Q: The target is a phasin family protein from Ferrimonas, possibly a single domain of it: MYMEMMKQFQDQAQRFSAPWVEMNQLLADHYQQLTRLQQEAGKHYTDLSIDQIQACADVKDLQTLTALAGKQMQLMGEISGRMMQDMQTLNEMGQAFRASMDKLTRPQS

The starting design is an 87-residue minibinder: SLEAIKDVIKEILDLLKDVSPEIAKTTKSILKKEVDKLDKLVDQIEKIAEEDPEGEPPAEFVIGNLVGFFLIFLWTVLGFVRRNLNN

Folding the sequences together gives this model.
Amino acid sequence: MYMEMMKQFQDQAQRFSAPWVEMNQLLADHYQQLTRLQQEAGKHYTDLSIDQIQACADVKDLQTLTALAGKQMQLMGEISGRMMQDMQTLNEMGQAFRASMDKLTRPQS
Amino acid sequence: SLEAIKDVIKEILDLLKDVSPEIAKTTKSILKKEVDKLDKLVDQIEKIAEEDPEGEPPAEFVIGNLVGFFLIFLWTVLGFVRRNLNN
Repeated sequence: MYMEMMKQFQDQAQRFSAPWVEMNQLLADHYQQLTRLQQEAGKHYTDLSIDQIQACADVKDLQTLTALAGKQMQLMGEISGRMMQDMQTLNEMGQAFRASMDKLTRPQS
Repeated sequence: SLEAIKDVIKEILDLLKDVSPEIAKTTKSILKKEVDKLDKLVDQIEKIAEEDPEGEPPAEFVIGNLVGFFLIFLWTVLGFVRRNLNN
């Protein structure tokens, strides 16, 4: 009786700890993925910034102004296109995270 | 900000009255096309952000970068126009 009660308490405490630790690990993995995506996006924006600033410095006449305008149009498209891709990636990450969290919190044990 | 964009465009348009017709026509055409593109992109990004709140950080960050790059472009145009006054 006493030994069985102690085992049940240990099982409850262990069950509490296991879901909590696994939830924290899933959260940490999810934030690590988000951080990596943010770092990759930041590098891309930095590279684009350098190229555009150099193009701005080359403007001397209508021909070079027109060339800069074309690069600006392309830049805006690349920034927007990257956001669209990143939003799709974030949605996939969110779906995977929710699926994993549902497995941990499903009431079956 | 979008207000800063409007202010710089107004300054450019005022100065274009004092440059050659070729520069004025070409610069106005460029500004029209660039503004139209920016407006479309900002509208698209704002709609995506409204439909998916989890996308909030990319949306606000992206709009801020678009505006920042557009202001740098406008200041470059302004400088070019100022160098070509009174022709």

Where do they meet?

A: The binder's second and third helices lie against a largely helical, greasy surface. At one end, binder F80 rests on the target's V59–L65 stretch. In the middle, binder F69 and F73 meet target L68, L75 and I79. At the other end, binder I48 and P58 touch target M87, and binder E54 forms a salt bridge with target R98. All structures and outcomes here are computed predictions, not measurements.

Q: How would you characterise the effect of I23L/F61W/F69N/I72W on binding?

A: Very unfavourable: predicted binding suffers badly, and no reliable pose emerges. Binder F69 originally lies against target S49, L75 and I79, where a small, polar asparagine is probably a poor substitute. The tryptophans add bulk near target Y45 and C56, and I23L reshapes a contact with target L62. No single swap can be blamed.

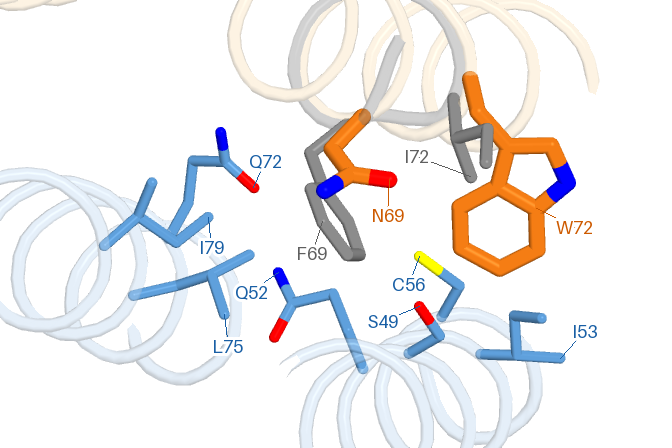
F69N and I72W are laid onto the earlier pose near target Q52, C56, L75 and I79, with old side chains gray, new ones orange and target residues blue. Dashes in these pictures mark polar contacts in a single prediction; the text goes by what most predictions agree on, which may be fewer bonds.

Q: Does E34F/I48L/F69L give the target a stronger partner than the running best?

A: No, a far weaker one is predicted, with no dependable placement. In the starting design, binder E34 lies along target A69, Q72 and M73, and binder I48 against target M84 and M87. Both leucine swaps stay hydrophobic, so replacing glutamate with a ring is the sharpest chemical change, though not a proven cause.

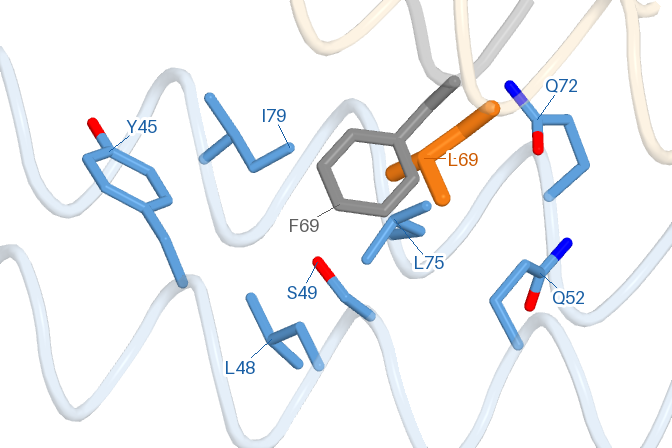
F69L is laid onto the earlier pose near target S49, L75 and I79.

Q: What is the effect of I48F/D52M/G55I?

A: Neutral, as predicted. Binder F48 keeps isoleucine's contacts with target M84 and M87. Binder position 52 moves from target M87 to Q88 and N91, and binder I55 rests on target M87 and L90, where glycine only grazed M87. This end accepts extra hydrophobic bulk without apparent reward.

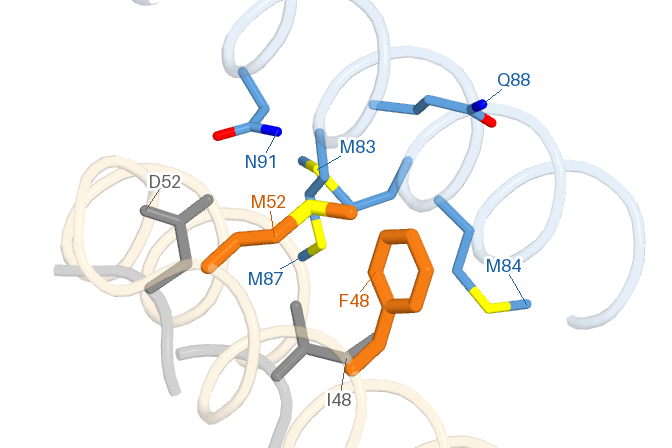
I48F and D52M are shown with target M84, M87, Q88 and N91.

Q: Does K33R/F73T make the binder stick better?

A: No, predicted binding is much worse and the pose becomes uncertain. Binder K33 only brushes target M73, and arginine keeps its charge. Binder F73 covers target L68, A69 and Q72, which threonine is probably too short to do, making that swap the likelier culprit.

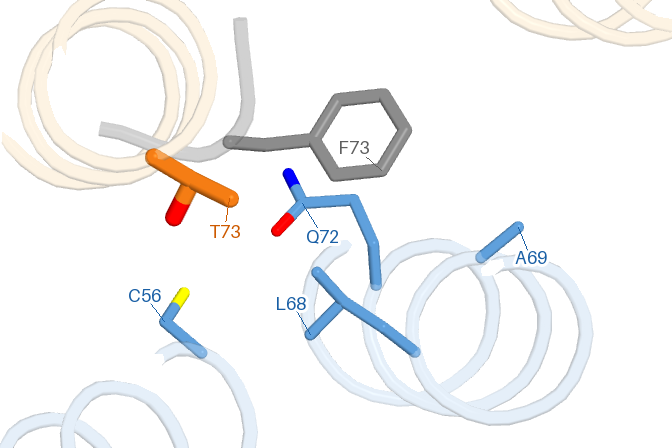
F73T is laid onto the earlier pose near target L68, A69 and Q72.

Q: How do you evaluate the effect of I23L/L38E/I45M on affinity?

A: Predicted affinity decreases sharply, and the binder finds no settled position. The original side chains meet target L62, M76 and M83, respectively. L38E puts a charge beside a methionine and might also disturb the binder's own packing, but its effect cannot be separated from the others.

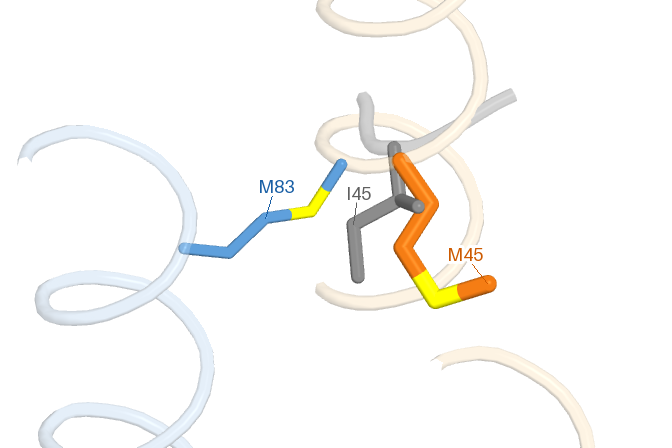
I45M is laid onto the earlier pose beside target M83.

Q: Is binding lost with E34R/L41A/A59S/F73Y?

A: Yes, predicted binding declines, and the binder docks differently. Binder R34 leaves target A69, Q72 and M73 and merely skims target T46, I50 and I53. Binder position 41 moves from target M76 and S80 to C56 and A57, binder Y73 lands on target T46 and S49, and binder S59 hardly engages. These contacts reflect the whole binder moving, so they say little about individual swaps.

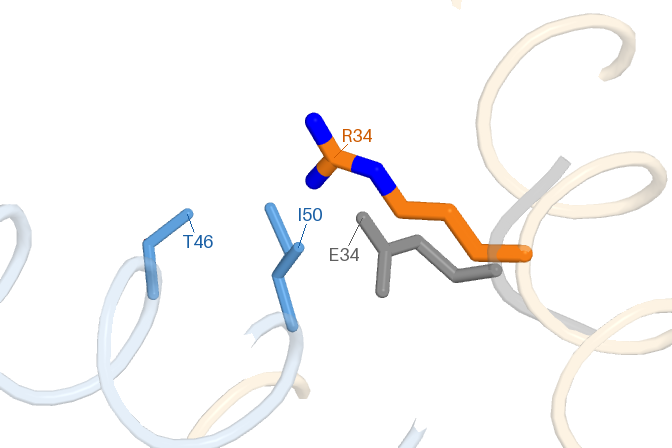
E34R is shown near target T46 and I50, with the old binder laid onto the new pose.

Q: How would you characterise A59L/V77L?

A: Neutral: predicted binding is essentially unaltered. Binder L77 reaches target L65, which valine only grazed, while binder L59 holds no lasting contact. Elsewhere, binder N65 gains target Y45 and M83, but binder P58 loses target M87. The gains and losses may cancel.

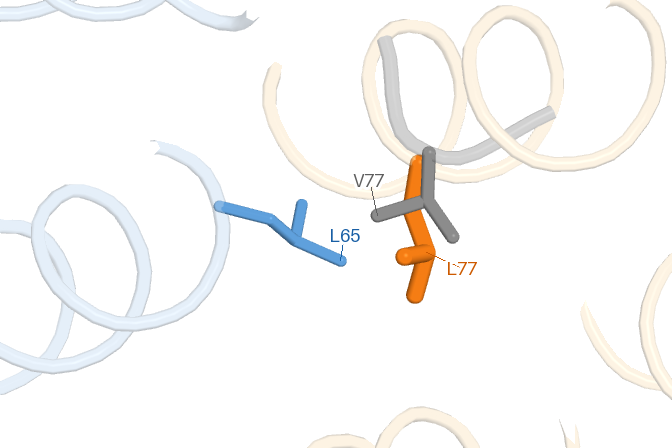
V77L is shown beside target L65.

Q: Does E34K/I48A give the target a stronger partner?

A: No, a much weaker one is predicted. Binder K34 hydrogen-bonds to target Q72 and the backbone of target A69, while binder A48 keeps target M87 but loses M84. The contacts do not readily explain so large a drop, and new hydrogen bonds evidently guarantee nothing.

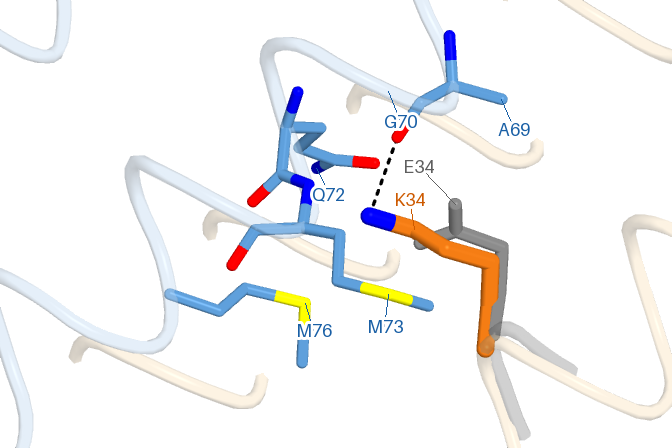
E34K is shown with target A69, Q72 and M73.

Q: What does K33E/P58Y do?

A: Positive, by prediction, and this becomes the running best. Binder P58, early in the third helix, touched only target M87. Tyrosine spreads over target A41, M83 and D86 and hydrogen-bonds to D86. Binder E54 also gains a hydrogen bond to target H30. Binder position 33 remains marginal, so the ring probably matters more, though the charge reversal could contribute.

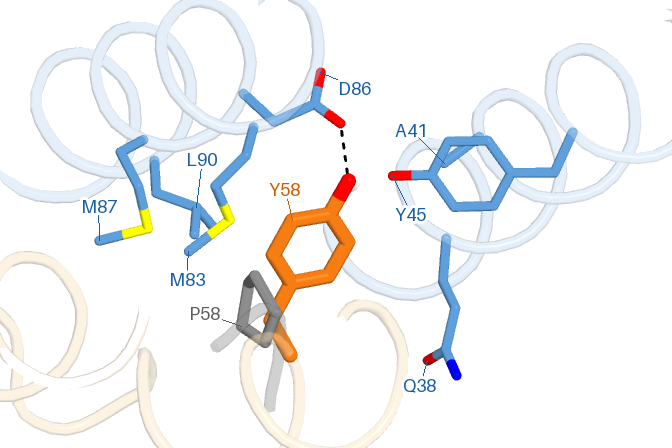
P58Y is shown with target A41, M83, D86 and M87.

Q: Does adding K37E/Q44K/I72R make the binder stick better?

A: Yes, it improves predicted binding, and all three swaps carry forward. Binder I72 hardly reached target C56, whereas arginine lies along target Q52 and I53 and hydrogen-bonds to Q52. Its long stem and polar tip plausibly suit this mixed patch. Binder K44 settles on target M84, which glutamine only brushed, and binder E37 keeps target M73 and M76. The credit belongs to the set.

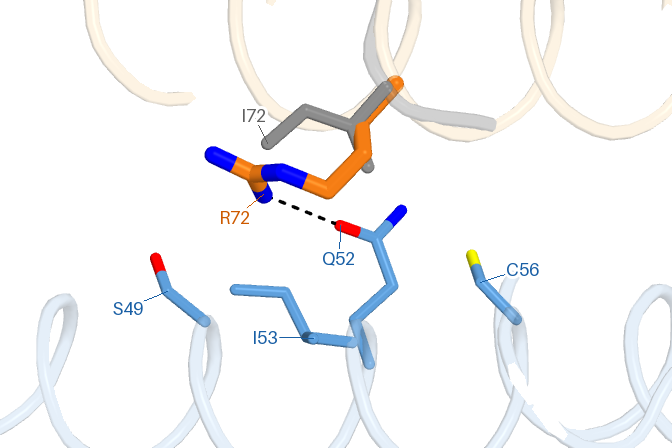
I72R is shown with target Q52, I53 and C56.

Q: How do you evaluate E54R/T76N for affinity?

A: Predicted affinity falls steeply, leaving no trustworthy pose. E54R turns the salt bridge with target R98 into a likely repulsion. Binder T76 nestles among target C56, V59 and L68, a hydrophobic spot that should suit its methyl group better than an amide. Either swap could be responsible.

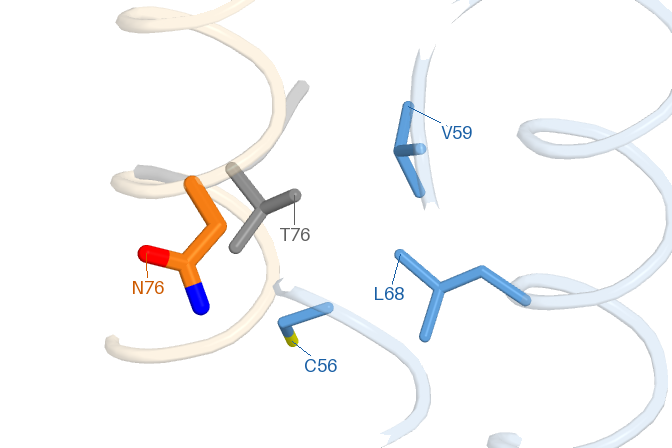
T76N is laid onto the earlier pose near target C56, V59 and L68.

Q: Is binding lost with I48M/F61H?

A: Yes, predicted binding declines greatly, and the binder relocates. Binder M48 leaves target M83 and M87 for P19, W20, M23 and T105. Binder F61 lay on target Q38, G42 and Y45, but histidine ends up by target F9 and N24. The more polar ring may hold the original patch poorly, though it is not tested alone.

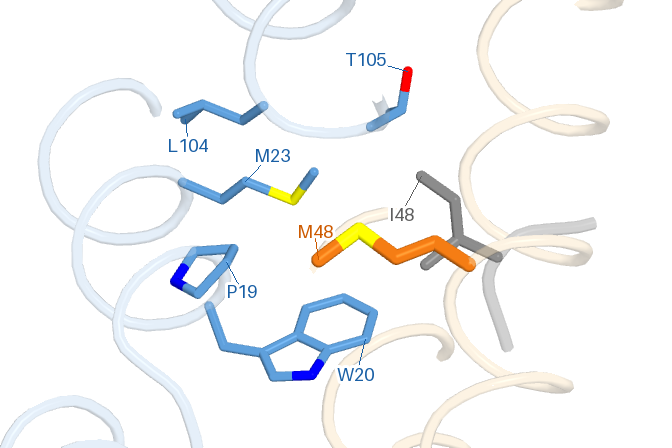
I48M is shown near target P19, W20, M23 and T105, with the old binder laid onto the new pose.

Q: How would you characterise S1G/I48A/D52S/F69L?

A: Favourable: predicted binding improves, and this is the new running best. Binder A48 keeps target M87, binder S52 rests on target N91, and binder G1 stays off the interface. Binder L69 retains its backbone hydrogen bond to target Q52 but gives up the ring's broad packing. Meanwhile, binder K44 gains target M83, and binder E54 gains target L34 and L90. Smaller side chains may let this end settle closer. I48A and F69L both appeared in earlier losing steps, so context matters.

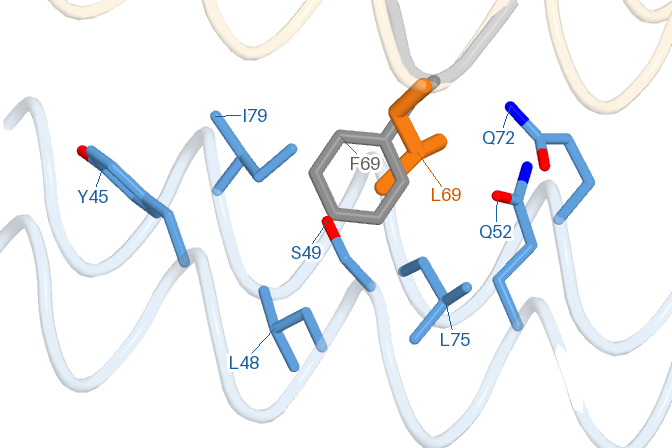
F69L is shown with target Q52, L75 and I79.

Q: Does E37Q/L38A give the target a stronger partner?

A: No, an equivalent one is predicted, so neither swap is kept. Binder Q37 still lies on target M73 and M76 and adds a hydrogen bond to the backbone of M73. Binder position 38 only skims target M76 before and after. Neither that charge nor that leucine seems essential here.

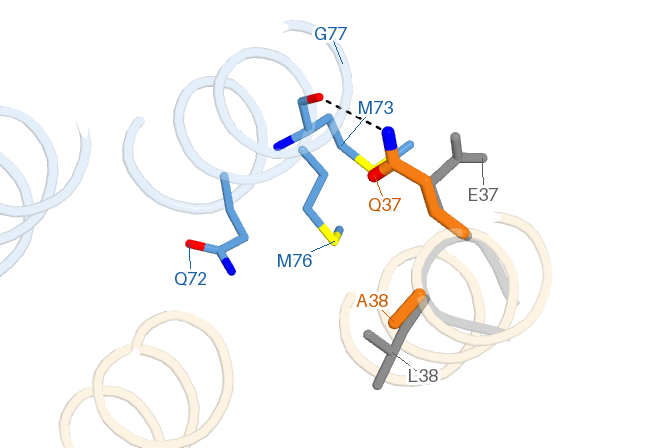
E37Q and L38A are shown with target M73 and M76.

Q: What is the effect of D39T/L69F?

A: Neutral, in the prediction. Binder position 39 stays clear of the target, while the restored ring regains target L48, S49, L75 and I79 without benefit. This suggests that F69L did not drive the earlier gain, and that either hydrophobic side chain serves.

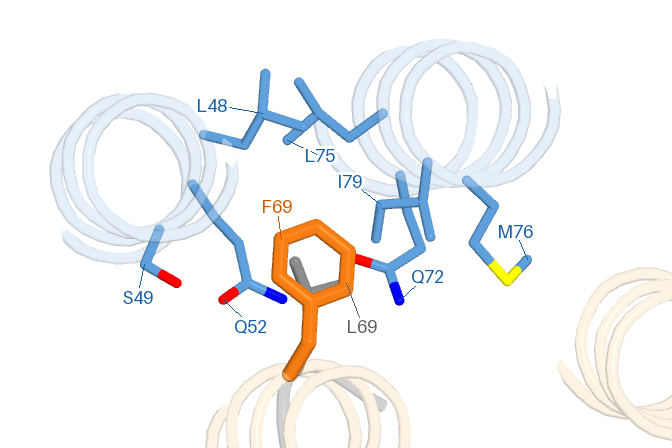
L69F is shown with target L48, S49, Q52, L75 and I79.

Q: Does Y58F/F80Y make the binder stick better?

A: No, predicted binding stays roughly where it was. Binder F58 loses tyrosine's hydrogen bonds to target Y45 and D86 but still covers target A41, D86, M87 and L90. Binder Y80 keeps its contacts and adds a hydrogen bond to the backbone of target L62. The rings may matter more than the hydroxyls, or the swaps may offset each other.

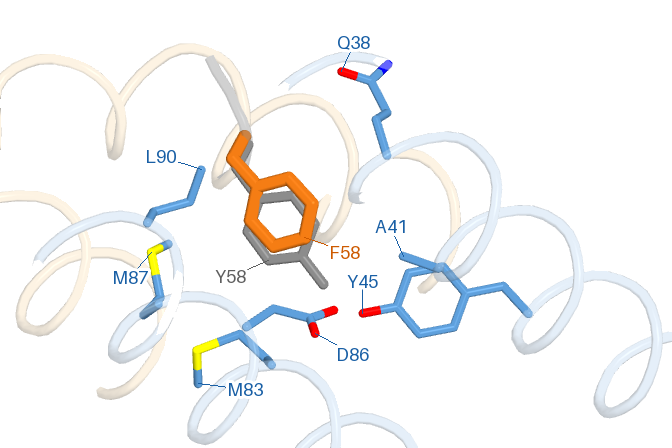
Y58F is shown with target A41, Y45, D86, M87 and L90.

Q: How do you evaluate I63L/R72L for affinity?

A: Predicted affinity decreases. Binder L72 touches target Q52, I53 and C56 but cannot make arginine's hydrogen bond to Q52, and binder E54 slips off target L34 and L90. Binder position 63 has no stable target contact either way, so losing arginine is the likelier cause, although an effect within the binder remains possible.

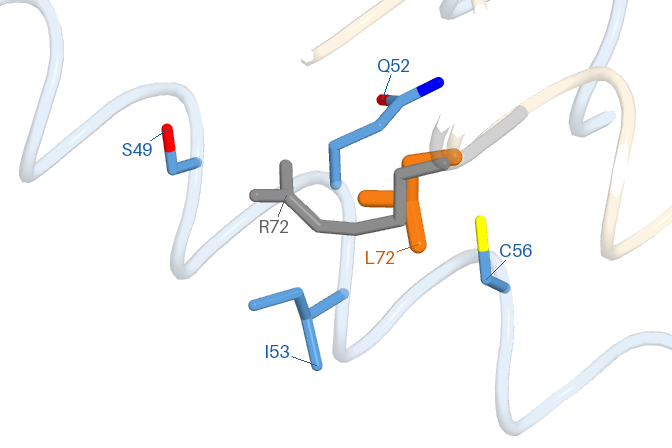
R72L is shown with target Q52, I53 and C56.

Q: Which design comes out best overall?

A: The one carrying S1G/K33E/K37E/Q44K/I48A/D52S/P58Y/F69L/I72R, which has a confidently modelled interface and is predicted to bind far better than the start: GLEAIKDVIKEILDLLKDVSPEIAKTTKSILKEEVDELDKLVDKIEKAAEESPEGEPYAEFVIGNLVGLFLRFLWTVLGFVRRNLNN

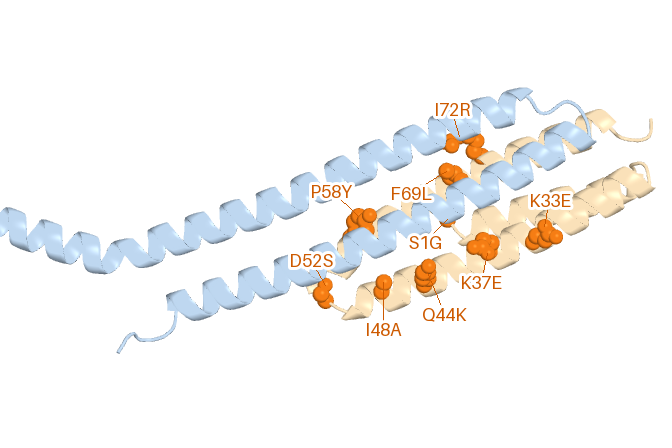
The final complex is shown with the target pale blue, the binder pale orange and the side chains that differ from the start as orange spheres.

Q: What does this target want from a binder?

A: The predictions favor a hydrophobic third helix with a few well-placed polar groups. On the binder, that means aromatic rings at 58, 61, 73 and 80, leucine or phenylalanine at 69, and threonine at 76. They also favor arginine at binder 72 for target Q52 and glutamate at binder 54 for target R98. Along the second helix, the best design keeps I23, I30, E34, L41 and I45 and adds K44, with small side chains at 48 and the adjoining loop position 52.

They disfavor designs that make binder 61, 69, 73 or 76 more polar, put a positive charge at 54, or replace E34. Those swaps all come in combinations, so each warning is an inference. Extra bulk near target M87 from binder 48, 52 and 55 brings no predicted gain, and additional contacts alone do not ensure one.